# Nanobody swaps against a Limnospira HEAT repeat protein

The target is a HEAT repeat domain-containing protein from Limnospira.

Target sequence: MMKDKCIDELIDILETTTDERTRRRAAENLGQIGKGNKTAISALVNLLETTTDKSTRIQAAENLGQIHPELGREWLAHPFTLTKPSDSAVY

Starting nanobody, numbered sequentially along the chain: EVQLVESGGGQVETGGSLRLSCQASGSLDDLTLVAWFRQRPGKEREFVATILRLTGATTYGSSVKGRFTISRDNAKSTVYLQMNSLKPEDTAVYYCYALQKNSESWGQGTQVTVSS

Predicted structure:
Amino acid sequence: MMKDKCIDELIDILETTTDERTRRRAAENLGQIGKGNKTAISALVNLLETTTDKSTRIQAAENLGQIHPELGREWLAHPFTLTKPSDSAVY
Amino acid sequence: EVQLVESGGGQVETGGSLRLSCQASGSLDDLTLVAWFRQRPGKEREFVATILRLTGATTYGSSVKGRFTISRDNAKSTVYLQMNSLKPEDTAVYYCYALQKNSESWGQGTQVTVSS
Repeated sequence: MMKDKCIDELIDILETTTDERTRRRAAENLGQIGKGNKTAISALVNLLETTTDKSTRIQAAENLGQIHPELGREWLAHPFTLTKPSDSAVY
Repeated sequence: EVQLVESGGGQVETGGSLRLSCQASGSLDDLTLVAWFRQRPGKEREFVATILRLTGATTYGSSVKGRFTISRDNAKSTVYLQMNSLKPEDTAVYYCYALQKNSESWGQGTQVTVSS
């Protein structure tokens, strides 16, 4: 219960902050405490999908792998930005 | 909680193709993502592909990239997995998976068997 309240606050920070460093820190903290929490998982997926900051996208993918290993681990090796036909990316 | 029903599994020769379908009981717009996983004989379940709701972006497991394509038809509330250039190691039970904001759902699975 206390962990769930922390998760909710971290998600609120992800969704409302205008500072990318704060957003990445919130994502990192979710990766540490959000294992198995579906709301945290959904929040990281949405961040990974919508962010325009490459560092934030990589952080989101890493933390998704911590809290949902089956869904997230393959994304660390091949960020989904590599599947976009107009981007030339090494990662 | 959304219900998922897979179909389209079966037996096919090496080099063949199959298309799997996953029909959801509600709108795909209510799902954070839809994904396919598979469990090969004697192995742990592994990620195959996913399609994301907001952008339609896709990603694939390394063993299937370039051969499998995930897509969706929102009007039919259905997600597809087109499997081309099938290999014996693709033999598995394939599971549809959906993530909602506060829940997740798995289908019952459909068997794909690729013969030599």

None of these binders was made or assayed; all structures and binding effects are predictions.

## Step 1: p.Glu104Asp

In the binder's CDR3, Glu104 packs against target Lys38 and forms a salt bridge with it. When aspartate is introduced, the predicted complex is tighter, and this variant becomes the baseline. The shorter acid keeps the same contacts, while binder Ala57 newly meets target Leu82. The local chemistry does not explain the gain.

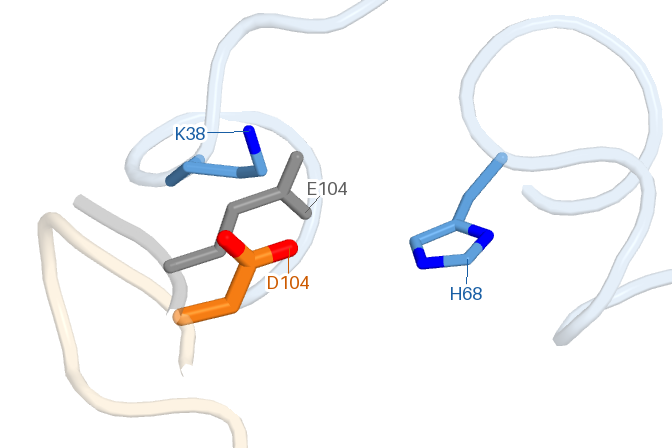
The p.Glu104Asp swap near target Lys38 and His68, with the old side chain gray, the new one orange and target residues blue. The close-ups each come from a single predicted structure, whose polar contacts are dashed; the text follows the consensus of the predictions, so the two can differ.

## Step 2: p.Thr55Ser and p.Asn102Ser

CDR2 Thr55 packs and hydrogen-bonds with target Glu49, while CDR3 Asn102 only grazes target Lys38 and Thr39. The predicted effect on binding is strongly unfavorable, and the baseline stays. No reliable pose emerges. Threonine's methyl group may support the Glu49 contact, but the swaps' effects cannot be separated.

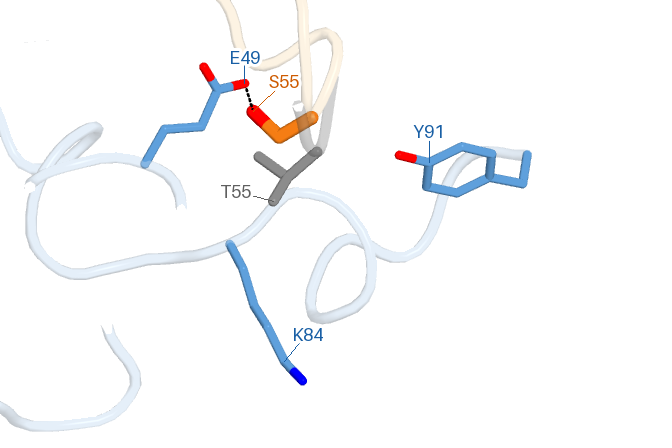
The p.Thr55Ser swap with target Glu49, Lys84 and Tyr91.

## Step 3: p.Tyr97Arg

CDR3 Tyr97 rests against target His68 and hydrogen-bonds to it. With arginine, predicted engagement fades sharply, and the swap is dropped. The binding geometry becomes uncertain, perhaps because a flexible cation cannot replace a rigid ring that both packs and positions a hydroxyl.

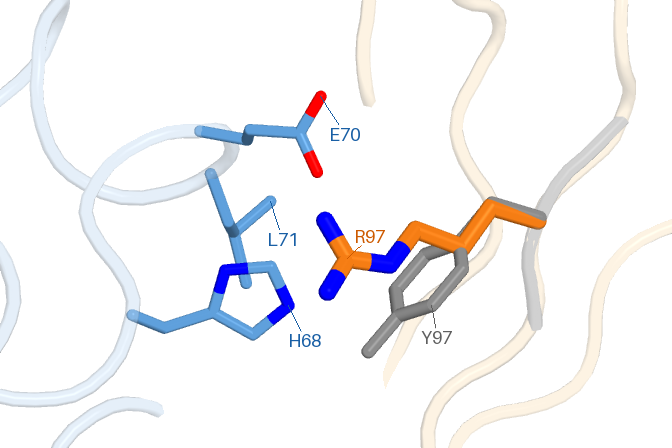
The p.Tyr97Arg variant laid onto the baseline pose, near target His68, Glu70 and Leu71.

## Step 4: p.Leu99Trp

CDR3 Leu99 lies against Ile41 and Ser42 on a target helix. The tryptophan variant is expected to lose much of its affinity and is set aside. It has no dependable placement; the indole is probably too bulky for this site.

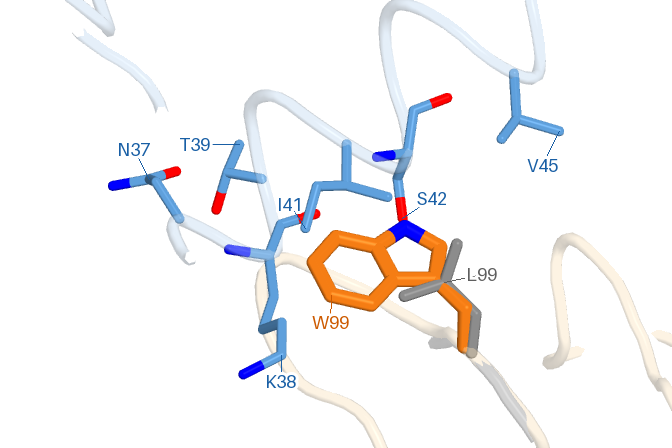
The p.Leu99Trp variant superimposed on the baseline pose, near target Lys38, Ile41, Ser42 and Val45.

## Step 5: p.Arg53Ile

CDR2 Arg53 merely brushes target Asn46 and Glu49. Against the baseline, the variant's predicted binding is worse, so arginine stays. Ile53 still skims Glu49, but neighboring Leu54 loses its packing on target Asn46. Arginine may help shape the loop or complement the nearby negative charge.

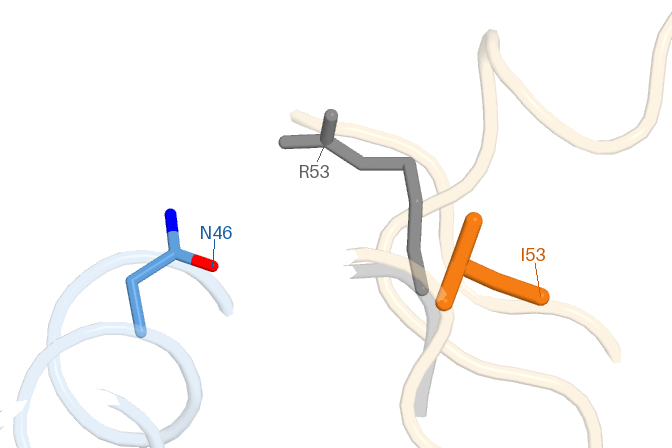
The p.Arg53Ile swap with target Asn46.

## Step 6: p.Leu54Thr and p.Thr58Met

In CDR2, Leu54 packs on target Asn46 and Glu49, with a backbone hydrogen bond to Glu49, and Thr58 pairs backbone to backbone with target Thr83. Introducing both swaps greatly lowers predicted binding, and neither is kept. The pose is unresolved. Either new side chain might disturb the loop that presents those backbone groups.

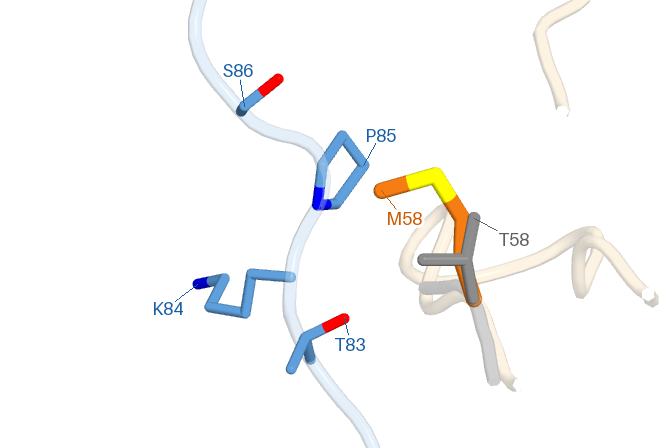
The p.Thr58Met swap beside target Thr83, Lys84, Pro85 and Ser86.

## Step 7: p.Thr55Ser and p.Lys101Val

Thr55 holds target Glu49, and CDR3 Lys101 makes backbone hydrogen bonds with target Thr39 and Ser42. With these swaps, the modelled complex is far weaker, so the baseline stands. No convincing pose forms. Sharing Ser55 with step 2 casts suspicion on that residue, although it is never tried alone.

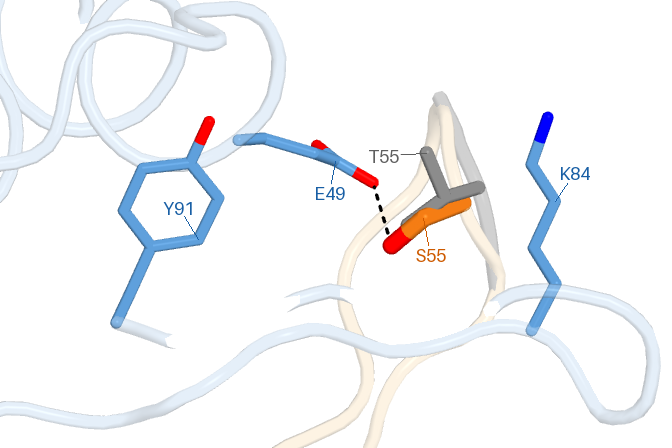
The p.Thr55Ser swap near target Glu49, Lys84 and Tyr91.

## Step 8: p.Thr50Asn and p.Lys101Met

CDR2 Thr50 touches target Trp75, while Lys101 bonds through its backbone to target Thr39 and Ser42. The computed verdict on binding is strongly unfavorable, and both swaps are discarded. The binder cannot be placed with confidence. A polar amide may sit poorly beside Trp75, but methionine could also be responsible.

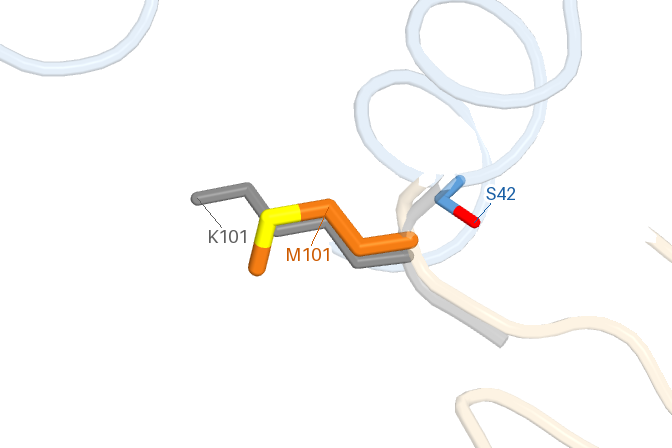
The p.Lys101Met swap with target Ser42.

## Step 9: p.Thr59Ser

CDR2 Thr59 packs on target Trp75 and Leu82 and hydrogen-bonds to target Thr81. With serine, predicted engagement remains about steady, and the baseline is unchanged. Ser59 loses the Leu82 contact, keeps the others and adds a hydrogen bond to Trp75, plausibly an even trade.

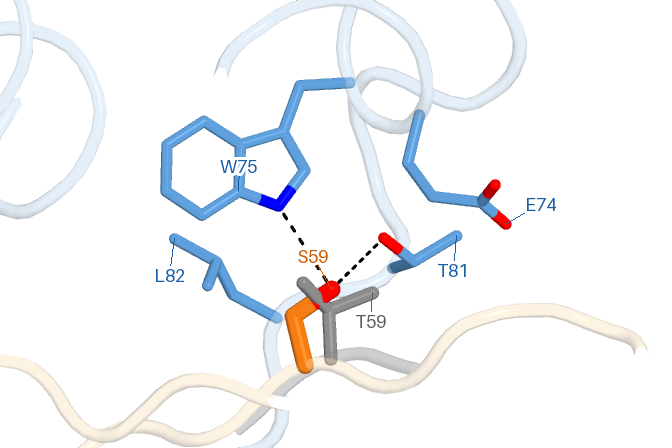
The p.Thr59Ser swap among target Glu74, Trp75, Thr81 and Leu82.

## Step 10: p.Leu52His and p.Thr59Gln

CDR2 Leu52 nestles against target Glu49, Trp75 and Leu82, and Thr59 shares the Trp75 and Leu82 surface. This variant is predicted to lose a great deal of affinity and is not retained. Its pose is indeterminate. Polar histidine may suit this largely hydrophobic patch poorly, though glutamine's part is unknown.

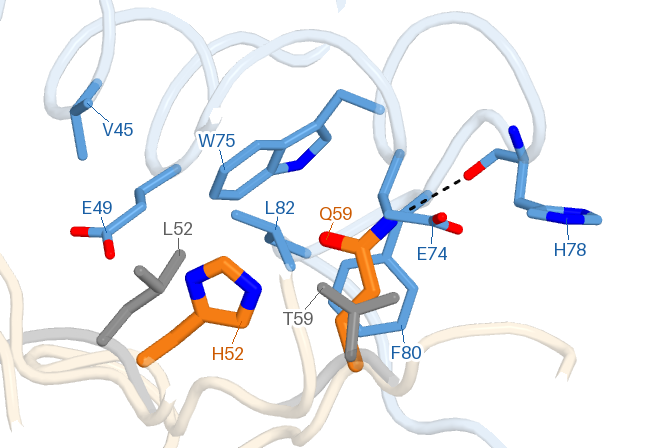
The p.Leu52His and p.Thr59Gln swaps near target Glu49, Glu74, Trp75 and Leu82.

## Step 11: p.Asp104Ser

Asp104 makes the salt bridge with target Lys38. The serine variant's predicted binding is about equivalent to the baseline's, and aspartate stays. Ser104 still packs on Lys38, suggesting that the charge pair is dispensable. Distant contacts also shift: binder Leu52, for example, leaves target Trp75 and Leu82 for Phe80.

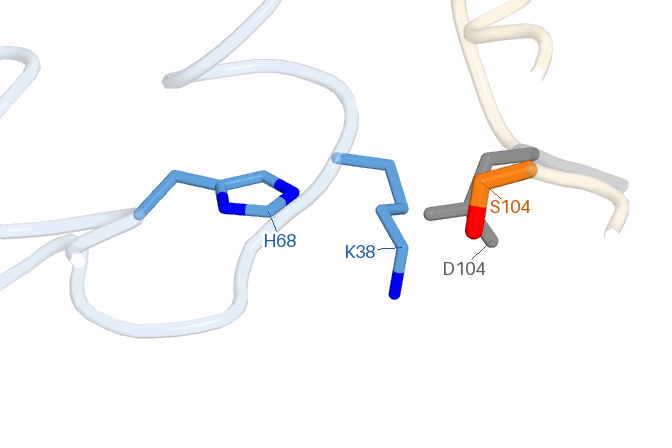
The p.Asp104Ser swap with target Lys38 and His68.

## Step 12: p.Thr58Val and p.Lys101Leu

Thr58 and Lys101 make backbone hydrogen bonds, the former with target Thr83, the latter with target Thr39 and Ser42. Introducing the pair lowers predicted binding, and the baseline holds. Val58 loses the Thr83 bond, Leu101 keeps Thr39 but loses Ser42, and binder Ala57 and Thr59 release target Leu82. Side chains seem to matter even where the backbone makes the contact, though neither swap is isolated.

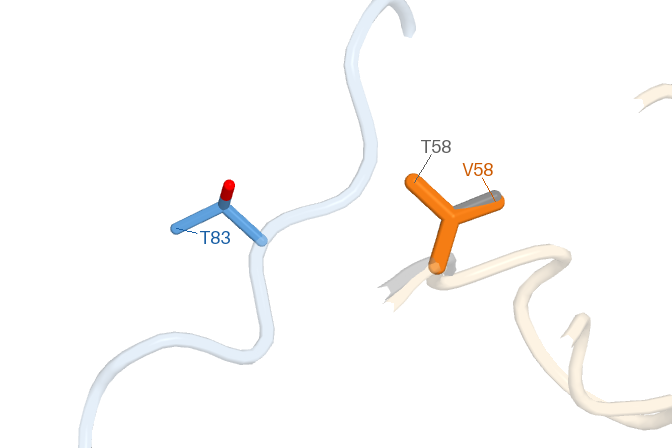
The p.Thr58Val swap with target Thr83.

## Step 13: p.Leu52Ile

Leu52 sits against target Glu49, Trp75 and Leu82. When isoleucine replaces it, the predicted complex is much weaker, so leucine remains. No trustworthy pose results. Because these residues are isomers, shape probably matters here as well as hydrophobicity: isoleucine branches closer to the backbone.

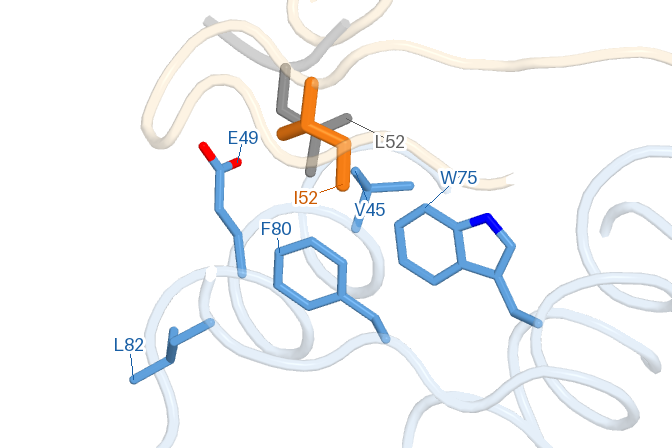
The p.Leu52Ile swap among target Val45, Glu49, Trp75, Phe80 and Leu82.

## Step 14: p.Thr59Lys

Thr59 contacts target Trp75, Thr81 and Leu82. Lysine's predicted effect on binding is favorable, and this variant becomes the baseline. Lys59 gives up Leu82 but keeps Trp75 and the Thr81 hydrogen bond, while adding packing on target Glu74 and a hydrogen bond to the target's His78 backbone. Its reach probably helps. Binder Lys101 also gains hydrogen bonding to target Thr39.

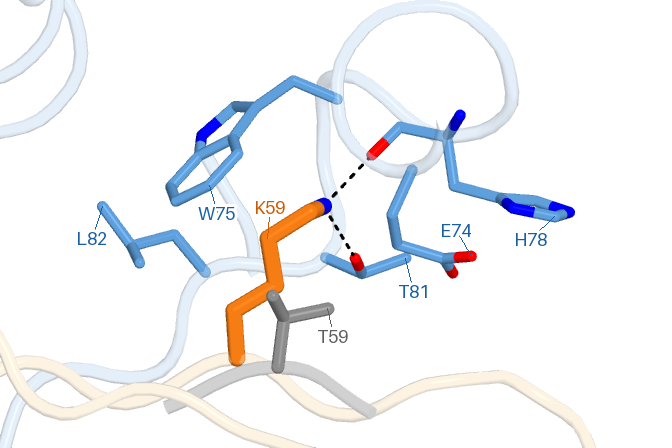
The p.Thr59Lys swap with target Glu74, Trp75, His78, Thr81 and Leu82.

## Step 15: p.Leu33Glu and p.Lys59Thr

CDR1 Leu33 packs on target Val45 and Leu71, while Lys59 spans target Glu74, Trp75, His78 and Thr81. Predicted engagement falls steeply, and the baseline is kept. Glu33 retains Leu71 and hydrogen-bonds to Trp75 but loses Val45; Thr59 retains only Trp75. Undoing step 14 probably costs something, and placing a charge against hydrophobic residues likely adds to the loss.

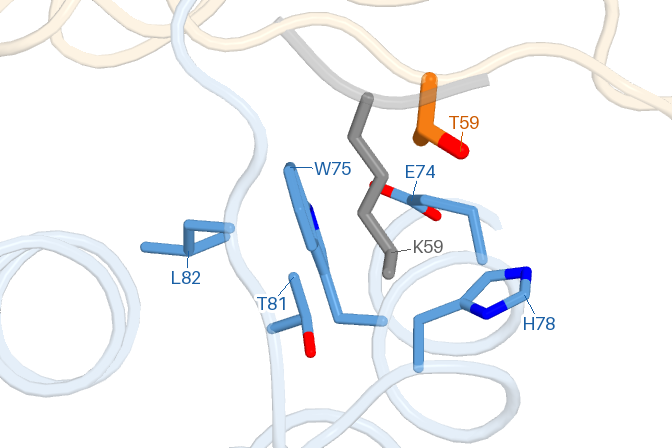
The p.Lys59Thr swap near target Glu74, Trp75, His78, Thr81 and Leu82.

## Step 16: p.Leu99Phe and p.Asp104Tyr

Leu99 packs on target Ile41 and Ser42, and Asp104 pairs with target Lys38. The variant is expected to lose substantial affinity and is left behind. Its placement is unreliable. Crowding at position 99 would agree with step 4, but the bulky Tyr104 may contribute too.

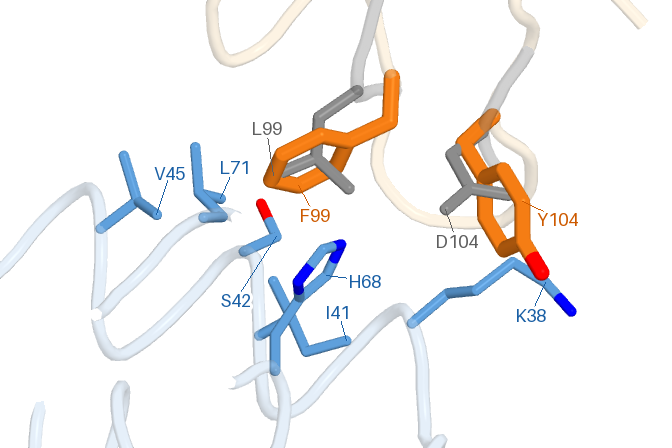
The p.Leu99Phe and p.Asp104Tyr swaps near target Lys38, Ile41, Ser42 and His68.

## Step 17: p.Leu54Arg

Leu54 contacts target Asn46 and Glu49. With arginine, computed binding roughly matches the baseline, which stays. Arg54 preserves the packing and backbone hydrogen bond with Glu49, perhaps the contacts that matter most, but forms no salt bridge. It loses Asn46, and binder Ala57 releases target Lys84.

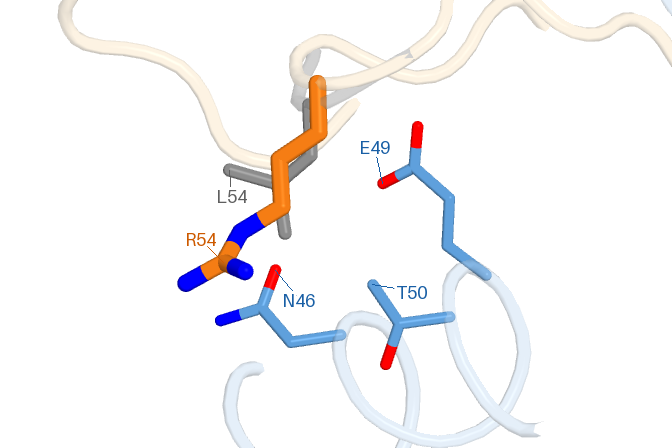
The p.Leu54Arg swap with target Asn46, Glu49 and Thr50.

## Step 18: p.Thr32Val and p.Thr50Gly

CDR1 Thr32 hydrogen-bonds to target Ser42 and packs on Ser42 and Val45; Thr50 touches target Trp75. Introducing both swaps raises predicted binding, and both are carried forward. Val32 keeps only Val45, Gly50 makes no lasting contact, and Lys101 loses some bonding to target Thr39. However, binder Phe47 now reaches target Leu71, and Leu99 reaches Val45. The swaps may let hydrophobic surfaces settle closer, although neither can be credited alone.

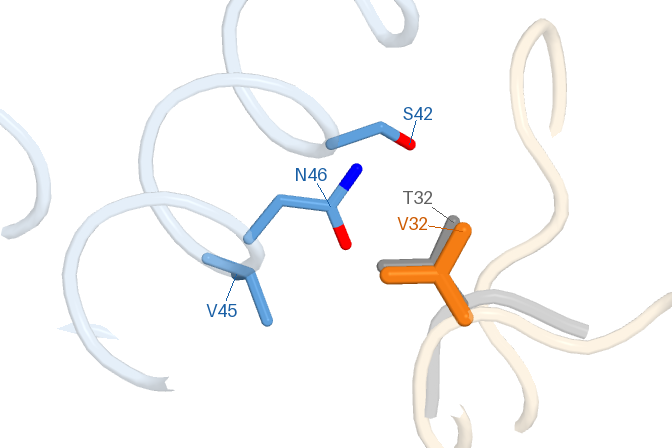
The p.Thr32Val swap with target Ser42, Val45 and Asn46.

## The resulting design

The best design carries p.Thr32Val, p.Thr50Gly, p.Thr59Lys and p.Glu104Asp. It is predicted to bind far better than the starting nanobody, with a confidently modelled interface.

Final sequence: EVQLVESGGGQVETGGSLRLSCQASGSLDDLVLVAWFRQRPGKEREFVAGILRLTGATKYGSSVKGRFTISRDNAKSTVYLQMNSLKPEDTAVYYCYALQKNSDSWGQGTQVTVSS

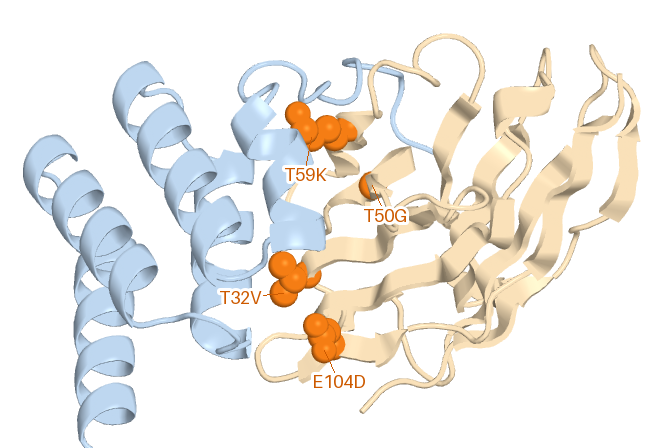
The whole final complex, with the target pale blue, the binder pale orange and side chains that differ from the start shown as orange spheres.

## What this target wants

The predictions favor close hydrophobic packing on the target's helices. Binder Val32, Leu33 and Leu99 cover target Val45, and framework Phe37 and Phe47 join Leu33 on target Leu71. Leucine is preferred at binder position 52, against target Glu49 and Leu82. Glycine at position 50 is favored in combination with Val32.

Polar contacts surround this core: binder Thr55 with target Glu49, Tyr97 with target His68, and framework Arg45 with target Glu70. Binder position 59 favors lysine, which reaches target His78 and Thr81. The backbones of binder residues 54, 58, 100 and 101 supply further hydrogen bonds, and the results support keeping Arg53, Thr58 and Lys101. Position 104 does best with a small polar residue, aspartate or serine, and position 54 accepts leucine or arginine.

The clearest swaps to avoid are tryptophan at 99, arginine at 97, and isoleucine at 52 or 53. Serine at 55, glutamate at 33 and phenylalanine at 99 are also suspect, though each appears only alongside another swap.